Researcher: A tyrosine on a beta strand lies at the heart of this site, on a Bacillus multidrug efflux transporter transcriptional regulatory protein.

The target sequence is: MLDEEEIRIIQTEAEGIGPENVLNASYSKLKKFIESADGFTNNSYGATFSFQPYTSIDEMTYRHIFTPVLTNKQISSITPDMEITTIPKGRYACIAYNFSPEHYFLNLQKLIKYIADRQLTVVSDVYELIIPIHYSPKKQEEYRVEMKIRIAE

The starting minibinder, 67 residues long, is: SEEDEETQKVFKELAEKSKNPEEFAKELKKYMKEKGKVSKEMRVLAFFSVMTWLRFGKEKAVRFLSN

Predicted structure:
């Protein structure tokens, strides 16, 4: 459990995409979102999905795609389908790991079990963040995954 | 697995051949449909390789698939 500071984000609707579902999205909208956000963003991206007792990755559908934005940047033009909002300050249940296809769903299930075992009250969607690892001794393109969810205090 | 390693190699080749993330996603869907049986791990990999291309570009997606 971690106390987290507020994170300013820009987001758009995910329109049916998810980790199981390569091709249900309008990639032209997502491409435009990313191009419009490129001047404002940190070196990461994220997605949100509802907190549910998932038993299969097939059940997962993203609600929003987002990117954190630099806190002091002026946001001067966004399209109507984009929204500036926050991941609120608060108490979070968190899990973090280096991405692998084998561990992705297993680590989500660990977070869900952690919450259930402690009878925590969830008050947000799951925030999933994908963060490039700048260092790799093998010249590999590696990413850290952070999943966090806000808990009632 | 050996089958997943072969599938990942094909995903990398598709990324290298594709000109944009939309074409890449279409080729991934086509390949996975023709193959008929693709593990959940490879479906996750396919999705995140498209997202990597969208956010960070083609070169990053190709390197992501080279692990």
């Amino acid at each position: 459990m971690l106390d987290e500071e507020e994170i300013r984000i820009i987001q758009t609707e995910a329109e049916g995409i998810g980790p199981e579902n390569v091709l249900n999205a309008s990639y032209s909208k997502l491409k435009k979102f990313i191009e419009s956000a490129d001047g404002f963003t940190n070196n990461s991206y994220g997605a949100t999905f509802s907190f549910q007792p998932y038993t299969s990755i097939d059940e997962m559908t993203y609600r929003h795609i987002f990117t954190p934005v630099l806190t002091n940047k002026q946001i001067s033009s966004i399209t109507p389908d984009m929204e500036i909002t926050t991941i609120p300050k608060g108490r979070y249940a968190c899990i973090a790991y280096n991405f692998s296809p084998e561990h992705y769903f297993l680590n989500l299930q660990k977070l869900i079990k952690y919450i259930a075992d402690r009878q925590l009250t969830v008050v947000s969607d799951v925030y999933e963040l994908i963060i490039p690892i700048h260092y790799s001794p093998k010249k590999q393109e590696e990413y850290r995954v952070e999943m966090k969810i806000r808990i009632a205090e | 697995s050996e089958e997943d390693e072969e599938t990942q190699k094909v995903f990398k080749e598709l990324a290298e051949k594709s000109k944009n993330p939309e074409e890449f996603a279409k080729e991934l869907k086509k390949y996975m449909k023709e193959k008929g049986k693709v593990s959940k791990e490879m479906r996750v990999l396919a999705f995140f390789s498209v997202m990597t291309w969208l956010r960070f570009g083609k070169e990053k997606a190709v390197r992501f698939l080279s692990n």

How do they meet?

Modeller: That tyrosine is the target's Tyr45. The binder's helix 3 lies against it and supplies most of the interface, with helices 2 and 4 at the edges. All structures and binding effects here are computed predictions, not experimental findings. Each mutant of the binder is built on, and compared with, the best design so far, the incumbent.

Researcher: True or false: L45F, M51R, F56L and N67G together strengthen binding.

Modeller: False; predicted binding gets far weaker. On helix 3, Arg51 gains a salt bridge to target Glu128 and Phe45 reaches target Phe99, but the smaller Leu56 loses target Ser44, Tyr45 and Pro132. Terminal Gly67 leaves target Gln140. Lost packing may outweigh the gains, though no mutation is isolated.

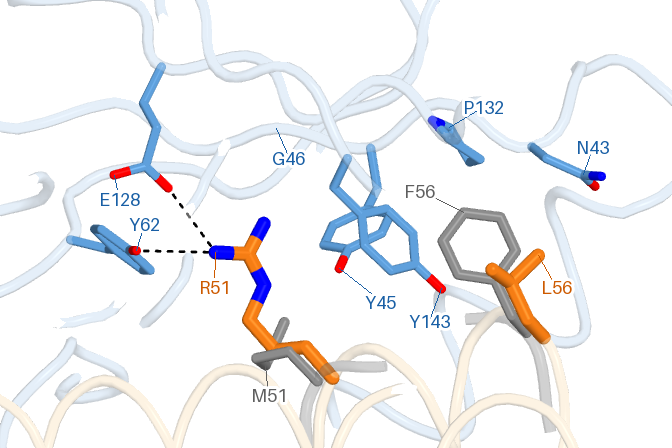
F56L and M51R near target Tyr45, Glu128 and Tyr143, with old side chains gray, new ones orange and target residues blue. Throughout, dashed lines are the polar contacts of just the one model drawn; a bond that most other predictions lack is treated as absent in the text.

Researcher: I'm curious whether E41W, F48H, L54Y and R55H leave the target bound more firmly.

Modeller: No, far less firmly, by prediction, and no reliable pose emerges. These helix 3 mutations alter both Phe48, which sits against target Phe99, Tyr104 and Ile130, and Leu54, against target Tyr27, Leu30 and Lys31. Disturbing both largely nonpolar patches is a plausible cause.

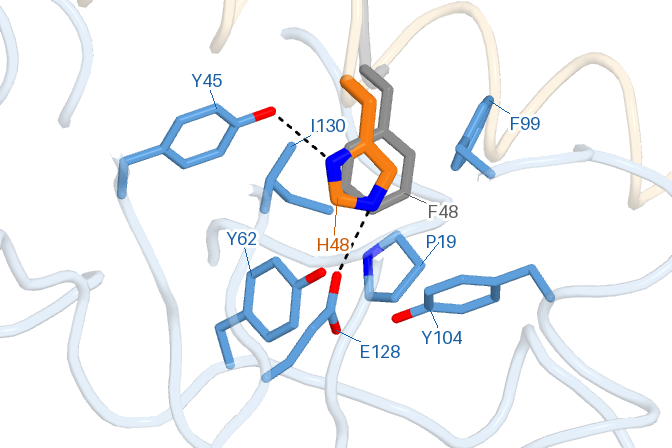
F48H among target Phe99, Tyr104 and Ile130.

Researcher: What is your best estimate: does E22M strengthen, weaken or preserve binding?

Modeller: It weakens it greatly, by this prediction. Glu22 on helix 2 only grazes the target, whereas methionine rests against target Tyr27 and Lys31. The contacts don't explain the loss, although removing a negative charge near that lysine may matter.

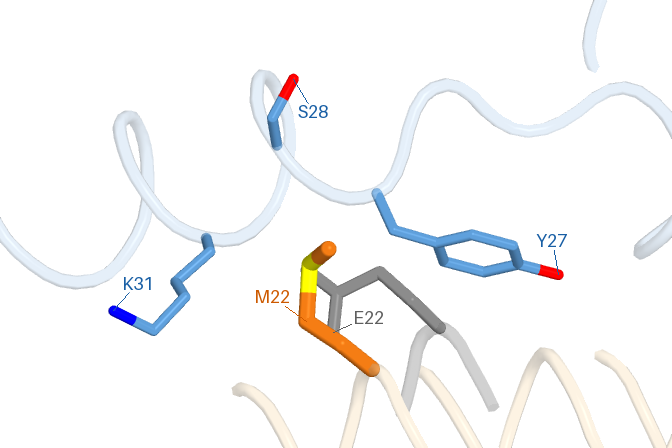
E22M beside target Tyr27, Ser28 and Lys31.

Researcher: Which better describes the mutant with E22V, A25I, F56Y and R63Q: a stronger binder than the incumbent, or a weaker one?

Modeller: A far weaker one, as modelled. Ile25 and Tyr56 form new hydrogen bonds, but Gln63 on helix 4 gives up the salt bridge to target Glu141. The pose shifts, and binder Phe47 loses target Ile17, Gly18 and Pro19, suggesting that local gains come at the expense of the overall fit.

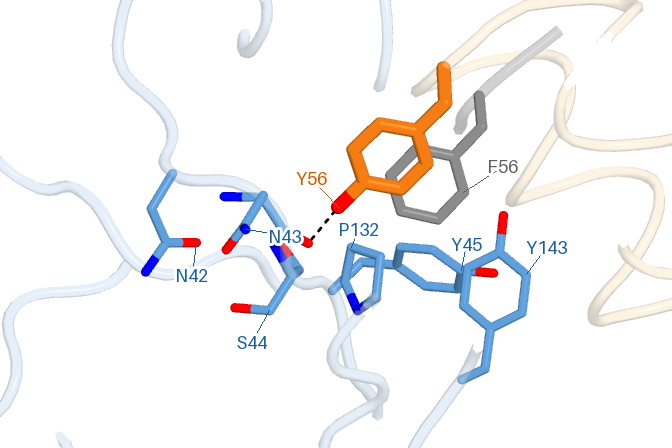
F56Y near target Asn43, Ser44, Tyr45 and Pro132.

Researcher: Tell me if M32E, R43L, V44A and F56Y compromise binding.

Modeller: Yes, predicted binding is severely compromised, and the binder's placement becomes uncertain. Leucine cannot keep Arg43's salt bridge to target Glu20, alanine offers less than Val44 to target Ile57, Phe99 and Tyr104, and Glu32 puts charge where methionine meets target Val22. Any of these could contribute.

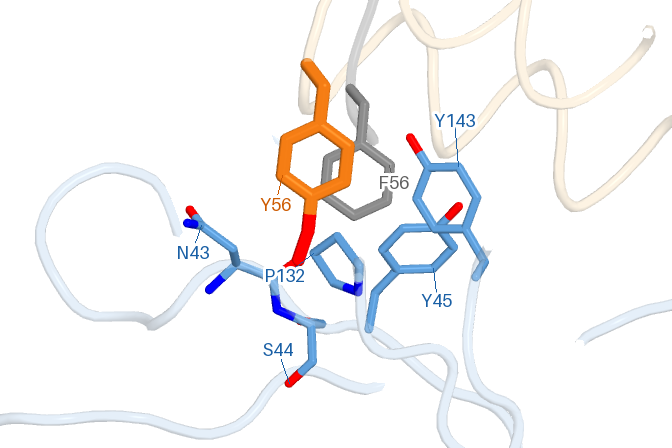
F56Y with target Tyr45, Pro132 and Tyr143.

Researcher: True or false: R43Y alone strengthens binding.

Modeller: False; computed binding gets much weaker. This helix 3 position trades its salt bridge with target Glu20 for packing against target Gly18 and Pro19. The pose shifts, and binder Val44 loses target Phe99. I infer that the charge pair helps hold the helix in register.

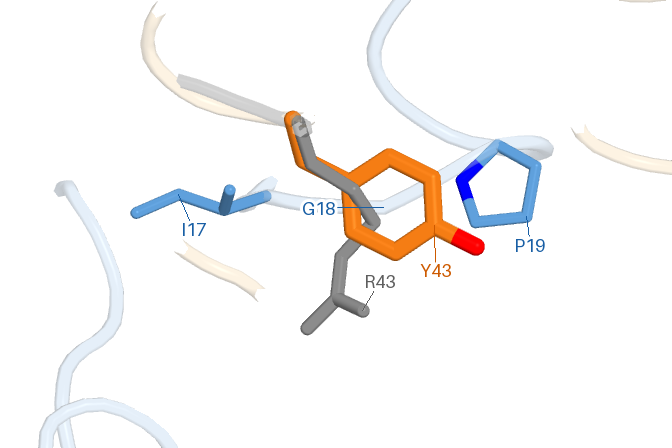
R43Y near target Ile17, Gly18 and Pro19, with the old binder overlaid on the new pose.

Researcher: Does V50N leave the target more firmly bound than the incumbent does?

Modeller: No, much less firmly in the model. Val50 on helix 3 lies against target Tyr27, while asparagine only brushes it, and binder Phe56 also loses target Tyr45. A polar amide probably sheds water here without finding a compensating hydrogen bond.

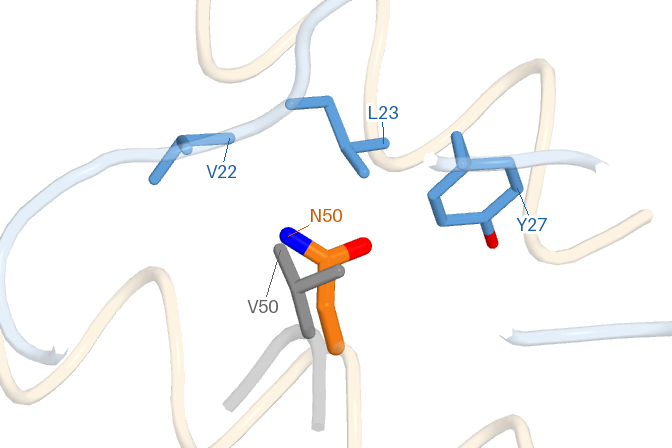
V50N beside target Val22, Leu23 and Tyr27.

Researcher: Would you estimate that R43H, R55E, F56Y and R63L strengthen, weaken or preserve binding?

Modeller: They weaken it sharply, by prediction, leaving no dependable pose. The replaced Arg43 and Arg63 pair with target Glu20 and Glu141, and Arg55 donates hydrogen bonds to the target's backbone, which glutamate cannot do. Losing these together is a likely cause.

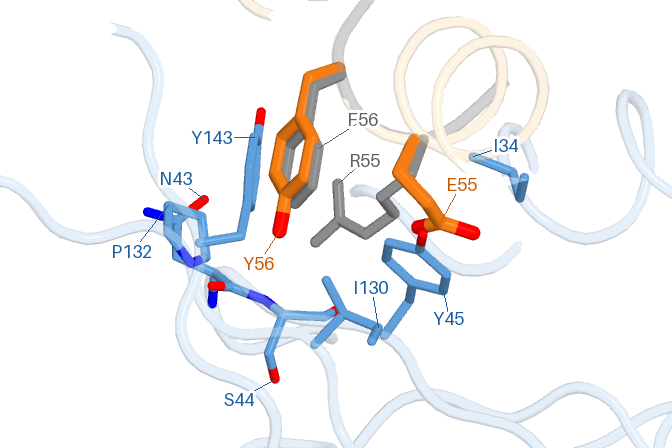
R55E and F56Y near target Asn43, Ser44 and Tyr45, with the mutant overlaid on the earlier design's pose.

Researcher: Is the mutant with M32I, F47H, K60A and V62I a stronger binder or a weaker one?

Modeller: A stronger binder, as predicted, and it becomes the incumbent with all four mutations. On helix 3, His47 keeps phenylalanine's packing against target Pro19 and Tyr62 and adds hydrogen bonds to that tyrosine and the backbone of target Gly18. Ile32 loses target Val22, Ala60 drops a salt bridge to target Glu141, and position 62 still has no lasting contact. His47 looks the likeliest contributor, but no mutant isolates it.

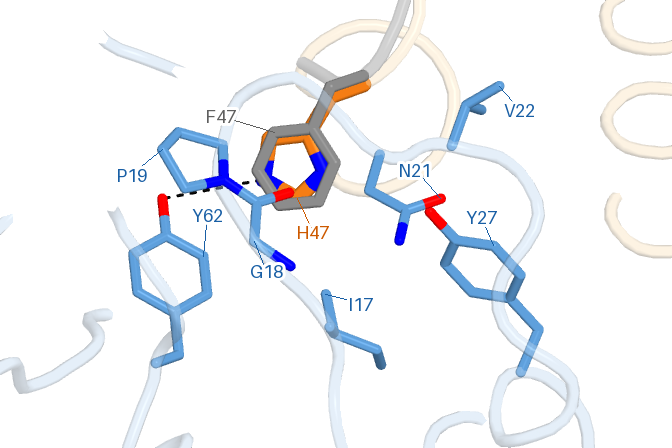
F47H among target Gly18, Pro19 and Tyr62.

Researcher: Tell me whether K40T, R43W, H47W and N67H compromise binding.

Modeller: Yes, modelled binding is badly compromised. Trp47 touches more surface, reaching target Ile57 and Tyr104, but lacks histidine's hydrogen bonds. Trp43 loses the salt bridge to target Glu20, and Thr40 a hydrogen bond to target Ser56. Bulk seems a poor substitute for these polar pairings.

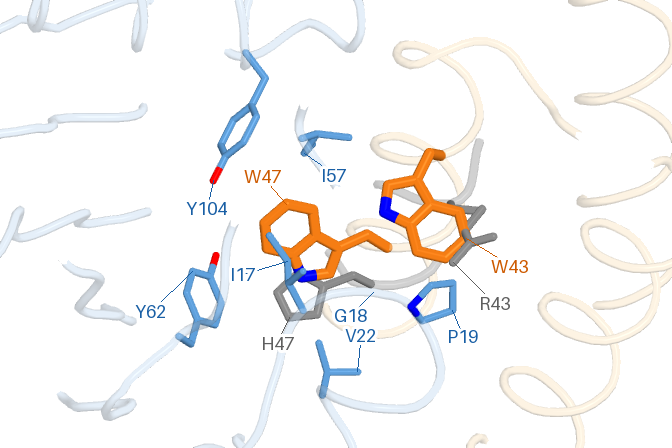
H47W and R43W near target Gly18, Pro19, Tyr62 and Tyr104.

Researcher: True or false: K29W, K40L, A46N and A60W strengthen binding.

Modeller: False; predicted binding gets weaker. The binder adopts a different pose: position 40 leaves target Ser56 and Ile57 for target Asn43, Ser44 and Tyr45, while Trp29 on helix 2 meets target Gln140. With the interface rearranged, individual effects cannot be separated.

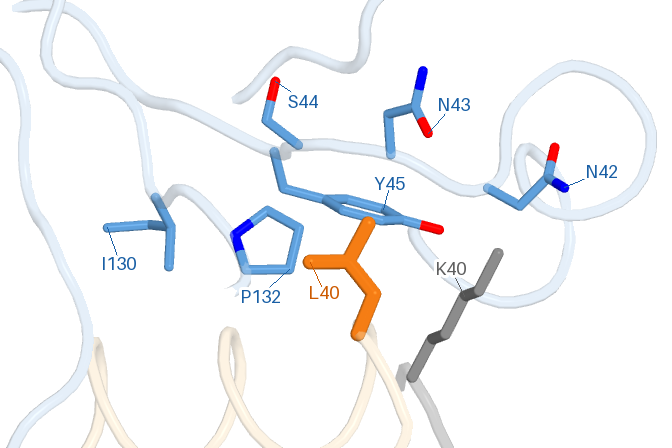
K40L near target Asn43, Ser44 and Tyr45, with the old binder overlaid on the new pose.

Researcher: I'd appreciate your insight on whether E41A, V44F, F48R and N67Q hold the target more firmly.

Modeller: No, far less firmly, according to the prediction, which settles on no trustworthy pose. Binder Val44 and Phe48 share the aromatic surface of target Phe99 and Tyr104. Enlarging one may crowd it, and replacing the other with arginine may bury a charge.

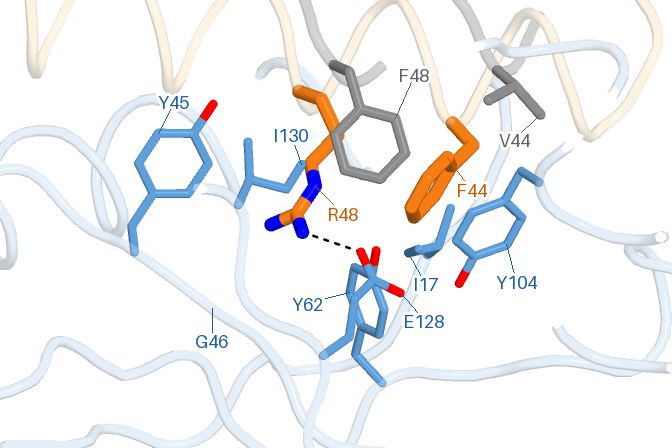
F48R and V44F among target Tyr62, Tyr104, Glu128 and Ile130.

Researcher: By your estimate, do K29L, I32V, E41F and F48V strengthen, weaken or preserve binding?

Modeller: They are predicted to weaken it greatly, with no clear bound arrangement. Positions 29 and 32 lack persistent contacts in the incumbent, so suspicion falls on helix 3. Valine may be too short to replace Phe48, and Phe41 may fit poorly beside target Pro101 and Glu102.

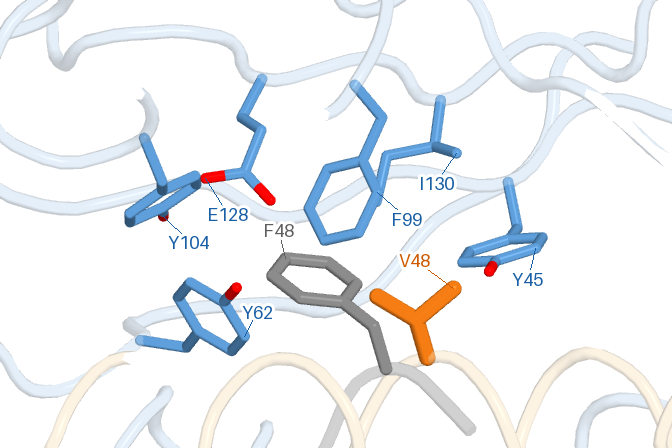
F48V with target Phe99, Tyr104 and Ile130.

Researcher: Which describes the F48Y mutant: stronger than the incumbent, or weaker?

Modeller: Far weaker, as computed. Tyrosine keeps the packing against target Phe99, Tyr104 and Ile130 and adds hydrogen bonds to target Tyr62 and Glu128, so the contacts alone don't explain it. Burying the hydroxyl may cost more than those bonds return.

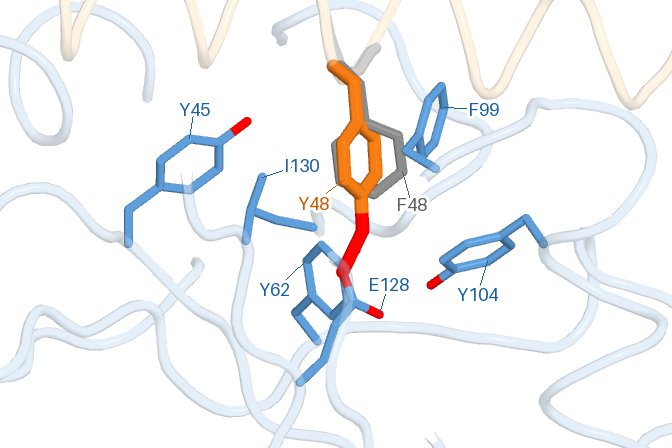
F48Y among target Tyr62, Phe99, Tyr104 and Glu128.

Researcher: Tell me if K29T, K40N, V50W and A60Y compromise binding.

Modeller: Yes, expected binding suffers heavily, and the pose is unresolved. Tryptophan may be too large for Val50's place against target Tyr27, while asparagine lacks Lys40's reach toward target Ser56 and Ile57. Neither explanation is isolated.

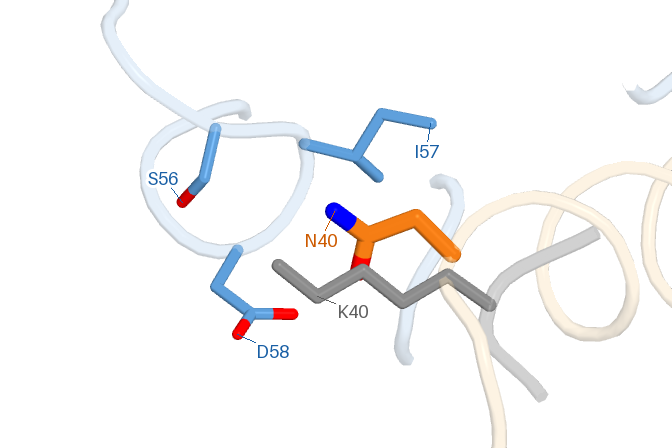
K40N beside target Ser56, Ile57 and Asp58.

Researcher: True or false: S66T strengthens binding.

Modeller: False; predicted binding is essentially unchanged, so the incumbent stays. At the end of helix 4, both serine and threonine merely skim target Gln140, apparently leaving the extra methyl group little to do.

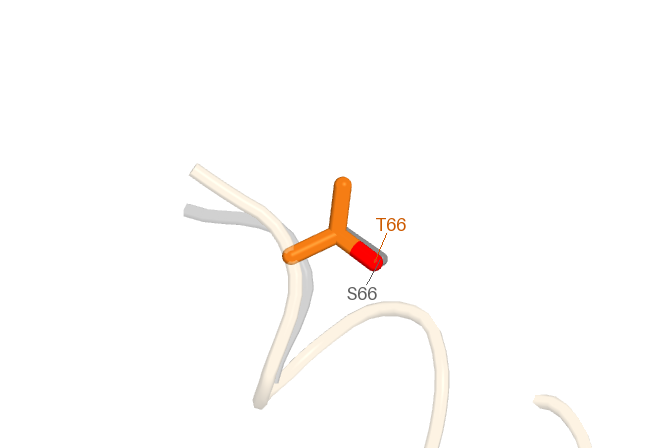
S66T, with no target residue near enough to be drawn.

Researcher: I'm curious whether R55F leaves the target bound more firmly.

Modeller: Yes, more firmly in the model, and Phe55 joins the incumbent. Arg55 on helix 3 touches target Tyr45 and hydrogen bonds to the backbone of target Ser44. Phenylalanine gives up that bond, keeps the tyrosine and reaches target Leu30, Ile34 and Ile65. This hydrophobic pocket probably suits a nonpolar ring better than a charged group.

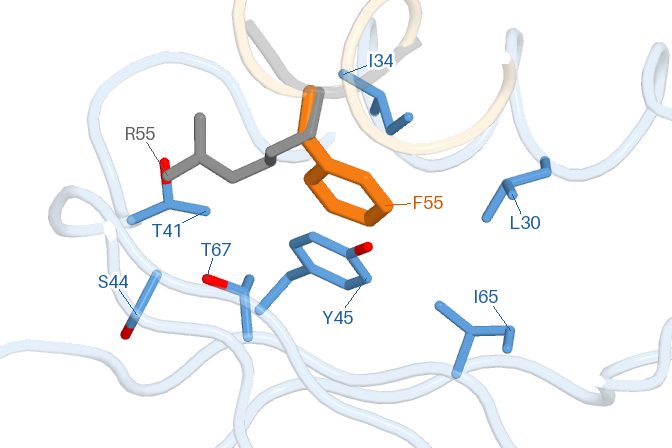
R55F among target Leu30, Ile34, Tyr45 and Ile65.

Researcher: What is your estimate for A25E, I32Y, R43H and F64Y: is binding strengthened, weakened or preserved?

Modeller: Weakened, by this prediction. On helix 2, Glu25 adds a hydrogen bond to the backbone of target Tyr27, and Tyr32 reaches target Val22. Tyr64 keeps phenylalanine's partners. His43 still touches target Glu20 but loses the salt bridge, a plausible cause given R43Y.

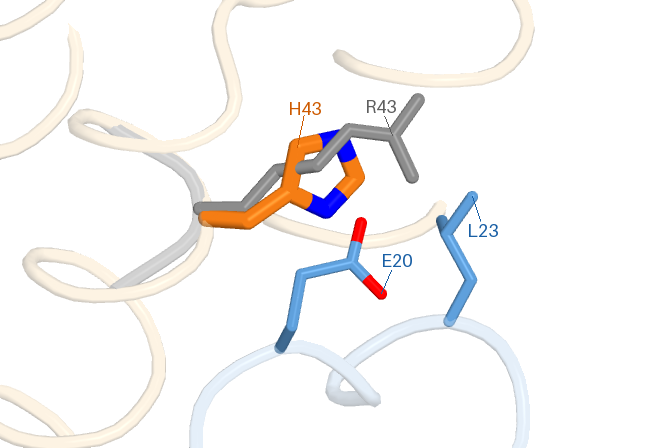
R43H beside target Glu20 and Leu23.

Researcher: Is the I32L mutant a stronger binder than the incumbent, or a weaker one?

Modeller: Neither; it is predicted to bind equivalently, and Ile32 stays. In this incumbent, isoleucine rests against target Leu23, while leucine lightly brushes target Val22 and Leu23. This edge of helix 2 seems indifferent to the change in branching.

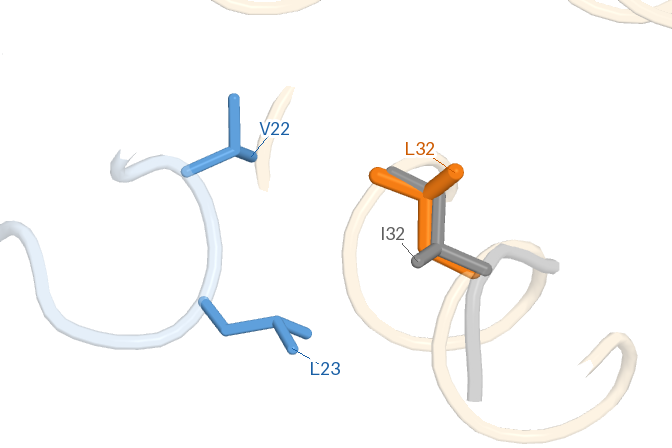
I32L beside target Val22 and Leu23.

Researcher: Which design comes out best overall?

Modeller: The one carrying M32I, F47H, R55F, K60A and V62I. It is predicted to bind far better than the starting design, with a confidently modelled interface.

Its sequence is: SEEDEETQKVFKELAEKSKNPEEFAKELKKYIKEKGKVSKEMRVLAHFSVMTWLFFGKEAAIRFLSN

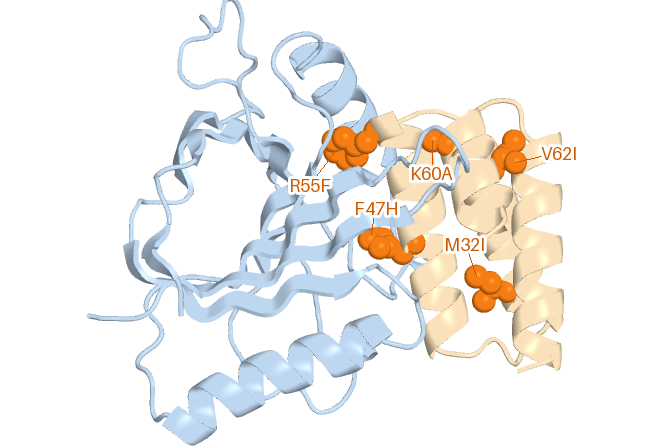
The whole final complex, with the target pale blue, the binder pale orange and side chains that differ from the start as orange spheres.

Researcher: What does this target want from a binder?

Modeller: The predictions favor a closely fitted nonpolar face on helix 3. That means phenylalanine at 48 against target Phe99, Tyr104 and Ile130, phenylalanine at 55 against target Leu30, Ile34, Tyr45 and Ile65, and a compact hydrophobic side chain at 50 against target Tyr27. Single mutants support each choice. Binder Val44, Met51, Leu54 and Phe56 complete the face, though they change only in combinations.

Around that face, the predictions favor specific polar partners: Arg43 for target Glu20, Glu22 for target Lys31, with which it forms a salt bridge in the final design, and, less certainly, His47 for the backbone of target Gly18 and Arg63 for target Glu141. Binder positions 32 and 66 tolerate conservative swaps.

They disfavor replacing Glu22 or Arg43 with neutral residues, putting a polar amide at 50, or adding even a hydroxyl to Phe48. Extra contacts alone do not ensure better predicted binding; each side chain's size and polarity apparently have to suit the patch it meets.